# Design review: a minibinder for a DUF1257 domain-containing protein

The target was a DUF1257 domain-containing protein from the Terrabacteria group.

Target sequence: MSHFTTIRTELRDKEALKKALADLGYSEIEDGHNLPLYGYQGDRRSQTADLVIRRQHVGGASNDVGFALGPDGCYTAIISEFDLHGGFQWNQKRSKLTQRYAFHTIVDTAAQQGWNVAQQEQQQDGTIRVVVQRWR

Starting binder: MELDFLKAFLGALGLDKSIKRVVIEVFTDKGEGELALNKNANVRVVLINVLDDDDEEEEEEEEEE

Backbone model:
């Protein structure tokens, strides 16, 4: 029986989070308030979230994957115990999710402040190198 | 975590007009292949202040000397 668990994150920006999830292959995201979450058998659970990746986009044994904005302004992941290691593979994907989130935050912030993204490159060790420049 | 700090830090860099080029590296972890097993997302930003003359005018040098 896959029960939901909650994992606090430091992710605050909804649009950067959605972009980061899309980079990982999860581009179909329901965005709302108190959206119901379903278990892998299609059963409605008591948990709700503000961003939901429906289980059909996650895996055959997966529950829905949710992100709910907490009172500290950070998202909490609501994900089944199975999806920690299978399906979504939270334990395997969390560092890449955070990396892509930081990348989008950096690029968006740099652009807002007048920097140009001159180069972006993923290195073989997984590091993303971003060069921003400005004329003045 | 320093993601919130990162936005403030980039803002502060933007106020310093002498900074023309910044290289930012975004890590998943300490770099060594622990990405899959014990993922504690350590995002580190390494800022390298590079004062450059212009990499787009690669052929502007007058080379009179």
């Amino acid at each position: 029986m896959s029960h939901f668990t909650t994992i606090r994150t430091e992710l605050r920006d909804k649009e950067a989070l959605k972009k980061a999830l899309a980079d990982l292959g999860y581009s179909e995201i329901e965005d709302g308030h108190n959206l119901p979450l379903y278990g892998y058998q299609g059963d409605r659970r008591s948990q709700t979230a503000d961003l939901v990746i429906r289980r059909q986009h996650v895996g055959g044994a997966s529950n829905d994957v949710g992100f709910a904005l907490g009172p500290d302004g950070c998202y909490t992941a609501i994900i089944s115990e199975f999806d920690l290691h299978g399906g979504f593979q939270w334990n395997q994907k969390r560092s890449k999710l955070t990396q892509r989130y930081a990348f989008h935050t950096i690029v968006d912030t740099a652009a807002q402040q007048g920097w140009n993204v001159a180069q972006q490159e993923q290195q073989q060790d997984g590091t993303i190198r971003v060069v921003v420049q400005r004329w003045r | 975590m320093e993601l919130d700090f990162l936005k403030a830090f980039l803002g502060a860099l933007g106020l310093d007009k002498s900074i023309k080029r910044v290289v930012i590296e975004v890590f998943t972890d300490k770099g060594e292949g622990e990405l899959a097993l014990n993922k504690n997302a350590n995002v580190r930003v390494v800022l390298i202040n590079v004062l450059d003359d212009d990499d787009e005018e690669e052929e502007e040098e007058e080379e009179e000397e």

All structures and outcomes here were computed, and would have to be confirmed by experiment.

## The binder's loops and first strand

Trial 1 paired M1E, at the binder's N-terminus, with V26I, in its first strand, and predicted binding was essentially unchanged. Neither design could be placed reliably on the target, so there were no contacts to compare. The starting design remained the incumbent.

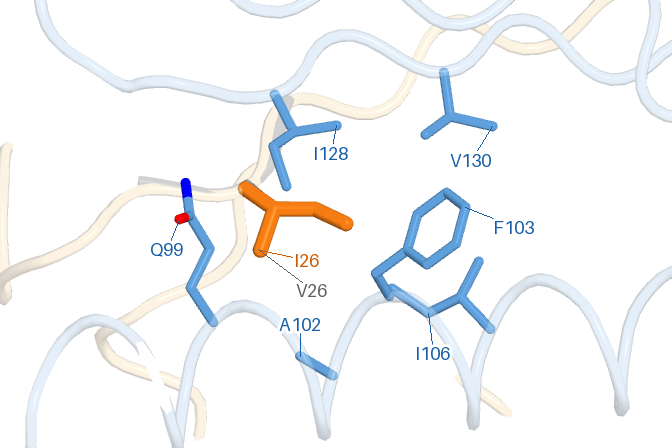
V26I near target Gln99, Phe103, Ile106 and Ile128, with the old side chain gray, the new one orange and target residues blue. In every panel, a dashed line is a polar contact in that particular model; the text goes by what most predictions agree on, which may be fewer bonds.

Trial 2 made the loop swaps K30E and L35D, and the design ranked better. The binder now had a defined position, although neither new acidic residue stayed in touch with the target, so direct contacts did not explain the gain. Both swaps were carried forward.

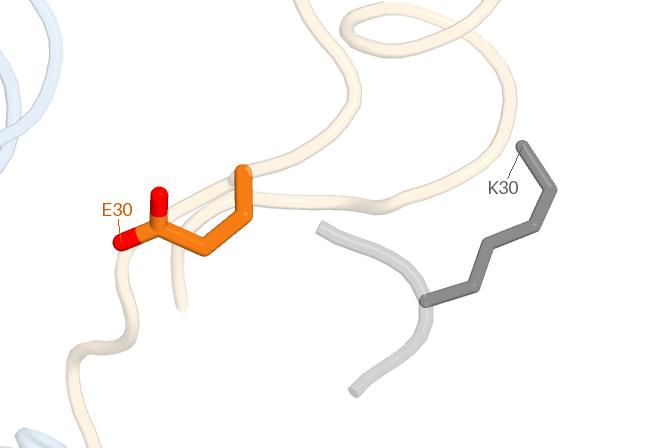
K30E, with the old binder overlaid on the new pose and no target residue near enough to draw.

## The binder's helix and adjoining strand

Trial 3 combined L13F in the helix with E32A in a loop, and predicted affinity decreased. Phe13 kept leucine's backbone hydrogen bond to target Arg134 and added contact with target Trp115, while position 32 stayed out of the interface. Binder Glu25 lost its packing against target Arg129, which may have offset any benefit from pairing aromatic rings.

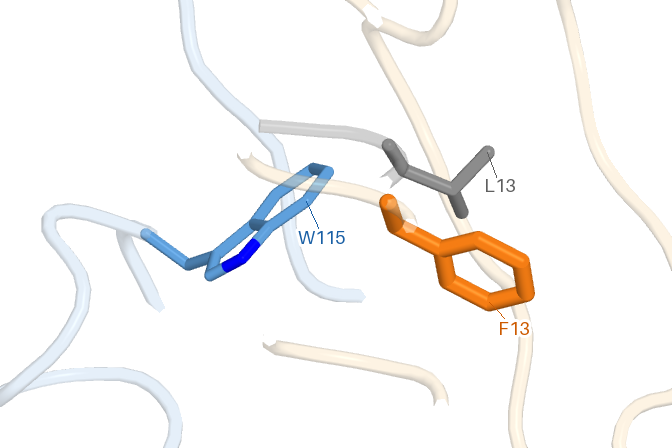
L13F beside target Trp115.

In trial 4, the helix swap L6I was computed to be unfavorable. Leucine had rested against target Ile106, which isoleucine only grazed. Binder Asp4 also lost a salt bridge to target Arg12, and binder Glu25 its packing with target Arg129. Branching nearer the backbone probably suited this helical site less well.

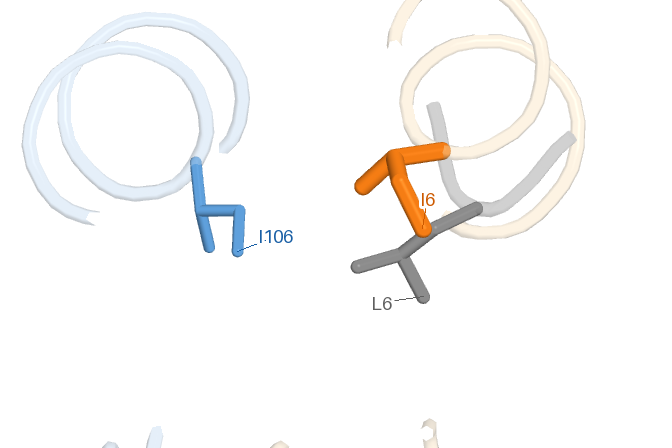
L6I beside target Ile106.

Trial 5 introduced L3I and E25P, and the variant ranked worse. Leu3 had lain against target Tyr101, Ala102, Thr105 and Ile106, while Glu25 had touched target Thr127 and formed a salt bridge with Arg129. The variant could not be placed reliably. Proline lacks an amide hydrogen and may have disrupted the strand, but neither swap was tested alone.

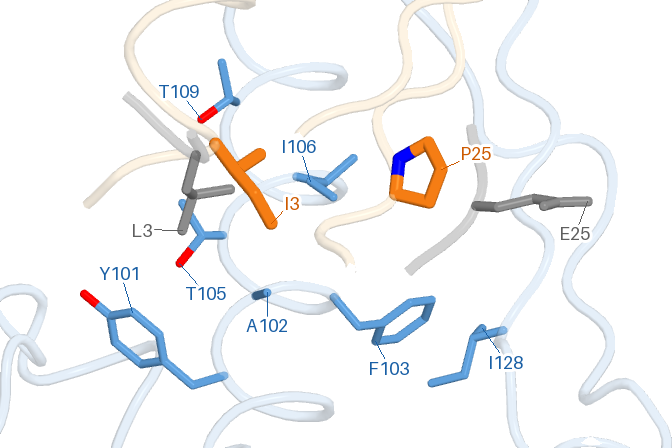
L3I and E25P overlaid on the earlier pose, near target Tyr101, Ala102, Thr105, Ile106 and Ile128.

With L6W and R21G in trial 6, predicted binding was reduced. Leu6 had met target Ile106, and Arg21 had lain along target Val131 and Gln133; afterward, no dependable binding position emerged. Either a bulky indole in the helix or a flexible glycine in the strand could have been responsible.

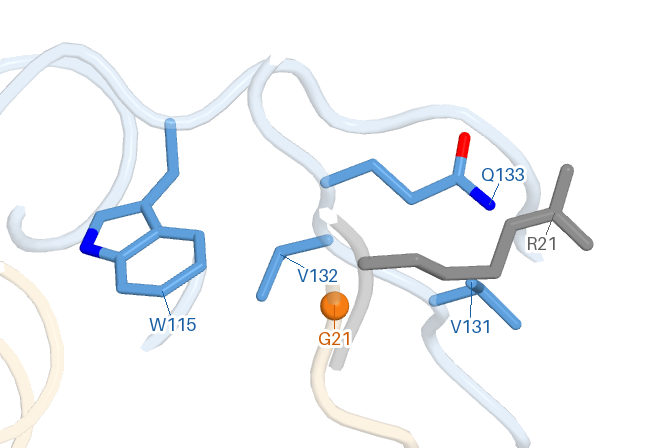
R21G near target Trp115, Val131, Val132 and Gln133.

Trial 7 applied V26I alone, and predicted affinity increased. Isoleucine preserved valine's backbone hydrogen bonds to target Gln99 and Ile128, and extended its packing from Gln99 to Ala102, Phe103, Ile106 and Ile128. Binder Asn40 also gained contact with target Glu10. The extra carbon apparently filled a hydrophobic space between the target's helix and strand, a benefit perhaps masked in trial 1 by M1E or the unsettled pose. The swap was kept.

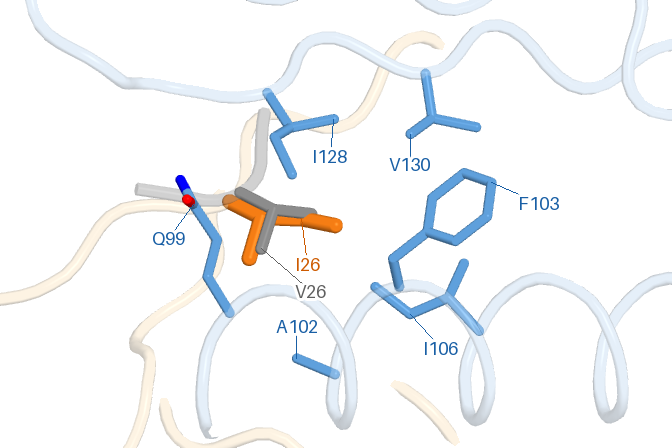
V26I among target Gln99, Ala102, Phe103, Ile106, Ile128 and Val130.

Trial 8 changed the helix's far end with G14L and L15Q, and predicted binding was greatly improved. Leu14 retained glycine's backbone bond to target Arg134, added one to Trp115, and nestled against Ala110 and Trp115. Gln15 made a backbone hydrogen bond to target Gln113, whereas Leu15 had lacked a lasting partner. Binder Leu3 shifted from target Tyr101, Ala102 and Thr105 to Glu10 and Thr98. Covering the tryptophan and replacing a helical glycine plausibly helped, though the swaps' effects were not separated. Both joined the incumbent.

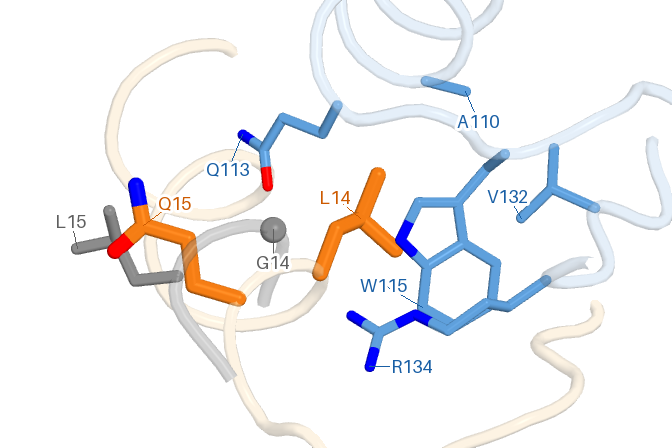
G14L and L15Q near target Ala110, Gln113, Trp115 and Arg134, with the old binder overlaid on the new pose.

## Along the target's strand edge

Trial 9 put K20E in the first strand and V43F in the second, and the design ranked far worse. Glu20 kept the backbone pairing with target Arg134 and removed a positive charge near Arg134 and Arg136, but Phe43 lost valine's faint contact with target Ala102. Binder Leu10 parted from target Thr105, and binder Leu37 from target Gln92 and Ser95. The larger ring may have disturbed the fit, outweighing any relief of repulsion.

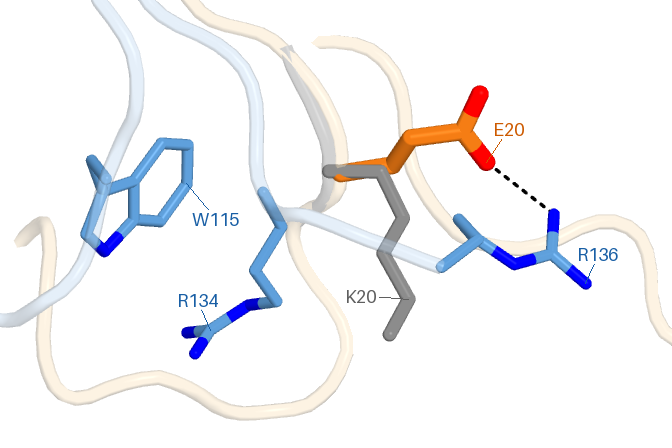
K20E near target Trp115, Arg134 and Arg136.

After the loop swap I19V in trial 10, the design was much less likely to bind, by the model. Valine still touched target Trp115 and gained a backbone bond to Arg134, yet the same binder Leu10 and Leu37 contacts disappeared. The smaller side chain may have altered how the whole binder sat.

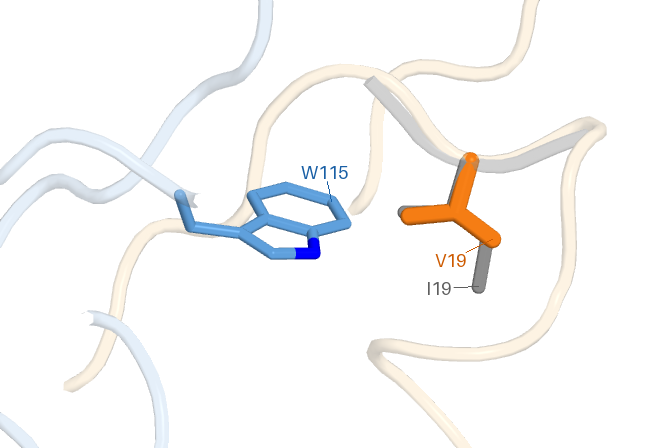
I19V beside target Trp115.

Trial 11 tested E25D, and predicted affinity decreased sharply. Aspartate stayed against target Thr127 and formed a salt bridge with Arg129, but lost glutamate's packing along that arginine. Contacts of binder Asp4, Leu10 and Leu37 were lost too. Side-chain length seemed to matter here, since the charge was the same.

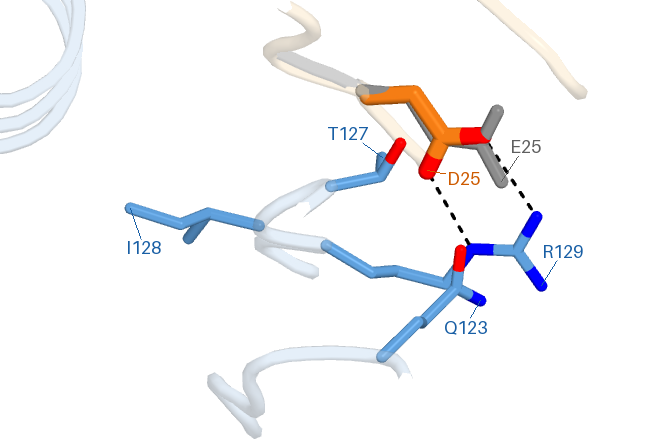
E25D near target Gln123, Thr127, Ile128 and Arg129.

## The target's helical face and neighboring loop

Trial 12 brought G11I into the helix and A41I into a loop, a pair computed to be unfavorable. Ile11 lost glycine's backbone bond to target Gln113 and only brushed Thr109 and Gln113. Ile41 added target Ser95 to alanine's contacts with Thr98 and Gln99, but lost the backbone bond to Thr98. Added bulk may have prevented close backbone approach at either site.

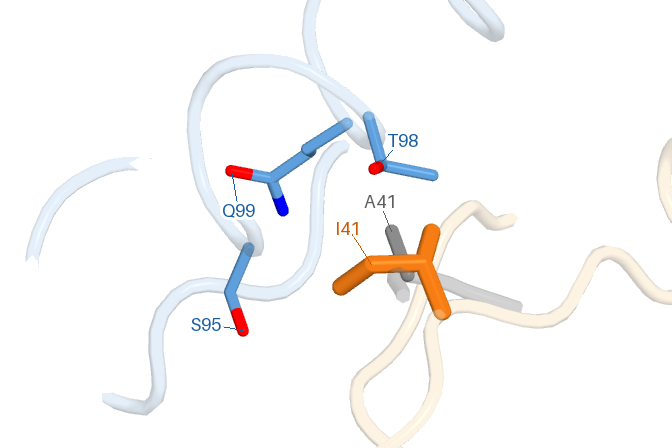
A41I near target Ser95, Thr98 and Gln99.

Trial 13 combined E25D with A41I, and predicted binding was greatly reduced. Both residues repeated their earlier contact changes. Binder Leu37 and Lys39 gained backbone bonds to target Arg94, while binder Lys7 and Leu10 left target Thr105. Given trial 11, E25D could have accounted for the decline by itself.

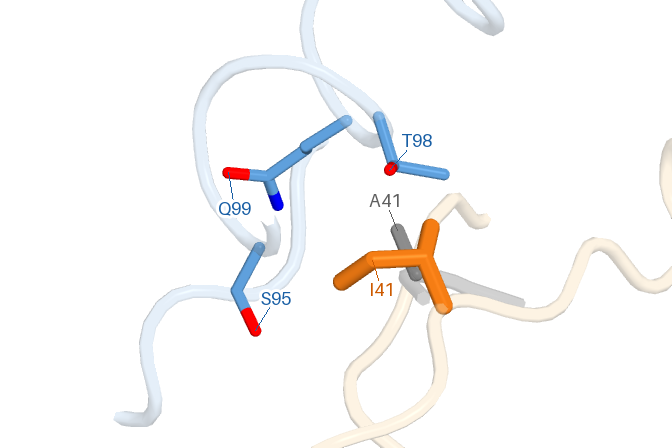
A41I with target Ser95, Thr98 and Gln99.

In trial 14, M1D ranked far worse than the incumbent. Methionine had held no persistent contact, whereas aspartate skimmed target Glu10 and Arg12. Binder Leu3 and Asp4 lost their respective backbone bonds to those residues. Another negative charge near Glu10 may have displaced the binder's N-terminus.

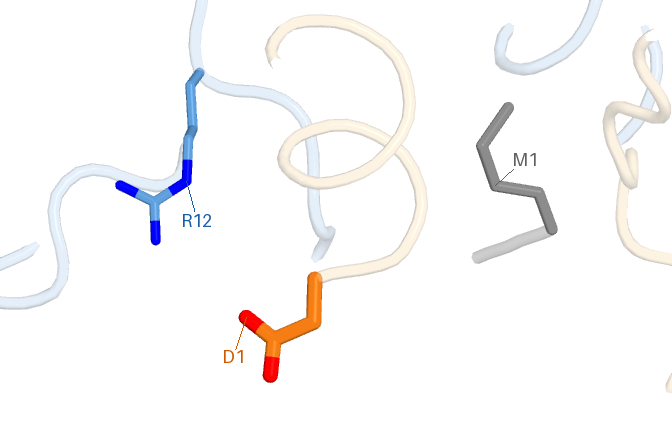
M1D near target Arg12, with the old binder overlaid on the new pose.

Trial 15 made the loop swap N40G, and predicted affinity fell steeply. Asparagine had hydrogen-bonded to target Glu10 and Arg94 and leaned on Thr98; glycine scarcely reached Ser95 and Thr98. The swap probably removed a polar link between the target's loop and helix, and may also have loosened the binder's loop.

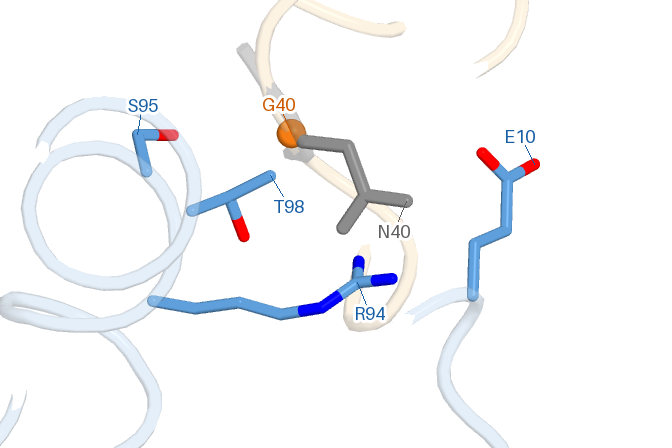
N40G near target Glu10, Arg94, Ser95 and Thr98.

Trial 16 reversed a helix charge with K7E, leaving predicted binding about the same. Lysine's salt bridge to target Asp13 and its contact with Thr105 gave way to a glutamate near the like-charged Asp13. The bridge apparently contributed little, as is common on protein surfaces. The incumbent kept Lys7.

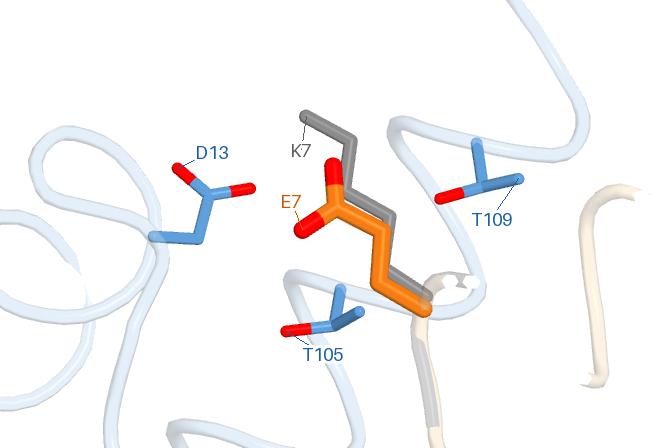
K7E near target Asp13, Thr105 and Thr109.

Trial 17 paired F27I in the first strand with N38G in a loop, and the variant was far less likely to bind, by the model. Phenylalanine's packing against target Thr127 dwindled to a light touch. Glycine lost asparagine's packing and hydrogen bonds with target Asn91, and only grazed Arg94. Either loss could have mattered.

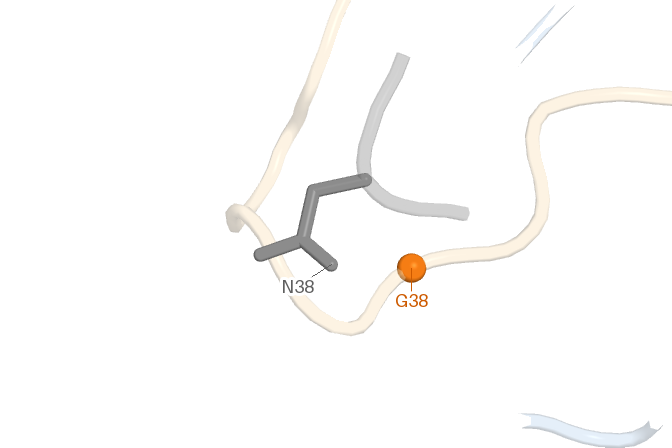
N38G, with the old binder overlaid on the new pose and no target residue within drawing range.

Trial 18 joined M1D and K7E, which together were computed to be strongly unfavorable. Asp1, unlike methionine, sat near the acidic target Glu10. Glu7 still touched target Thr105 but lacked the bridge to Asp13, and binder Asp4 lost contacts with target Glu10 and Arg12. The single swaps pointed to M1D as the likelier cause.

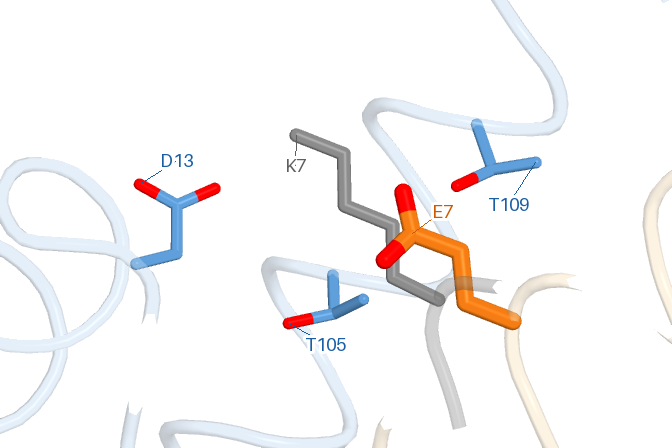
K7E with target Asp13, Thr105 and Thr109.

## The whole interface

The best design came from trial 8 and carried G14L, L15Q, V26I, K30E and L35D. It ranked far better than the start, and its interface was predicted with confidence.

Final binder: MELDFLKAFLGALLQDKSIKRVVIEIFTDEGEGEDALNKNANVRVVLINVLDDDDEEEEEEEEEE

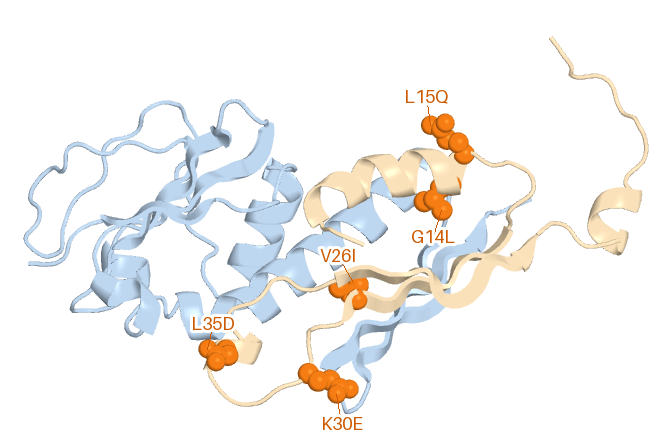
The final complex, with the target pale blue, the binder pale orange and side chains that differ from the start as orange spheres.

The predictions favored a binder strand paired, through the backbones of residues 20, 22, 24 and 26, with target Arg134, Val132, Val130 and Ile128. Aliphatic side chains supported that pairing: binder Ile26 between the target's helix and strand, Ile19 and Leu14 at target Trp115, and Leu6 and Leu10 along the target's helix. Leu14 was tested only alongside Gln15, and the acidic Glu30 and Asp35 only as a pair. Among polar residues, the model preferred the longer Glu25 over aspartate beside target Arg129, and Asn40 bridging target Glu10 and Arg94.

The predictions argued against aspartate at binder position 1, isoleucine at 6, and shorter side chains at 19, 25 or 40. Evidence against strand proline or glycine, loss of Phe27 or Asn38, and extra bulk at 11, 41 or 43 came only from paired swaps. Overall, close packing and preserved hydrogen bonds appeared to be better guides to predicted binding than salt bridges.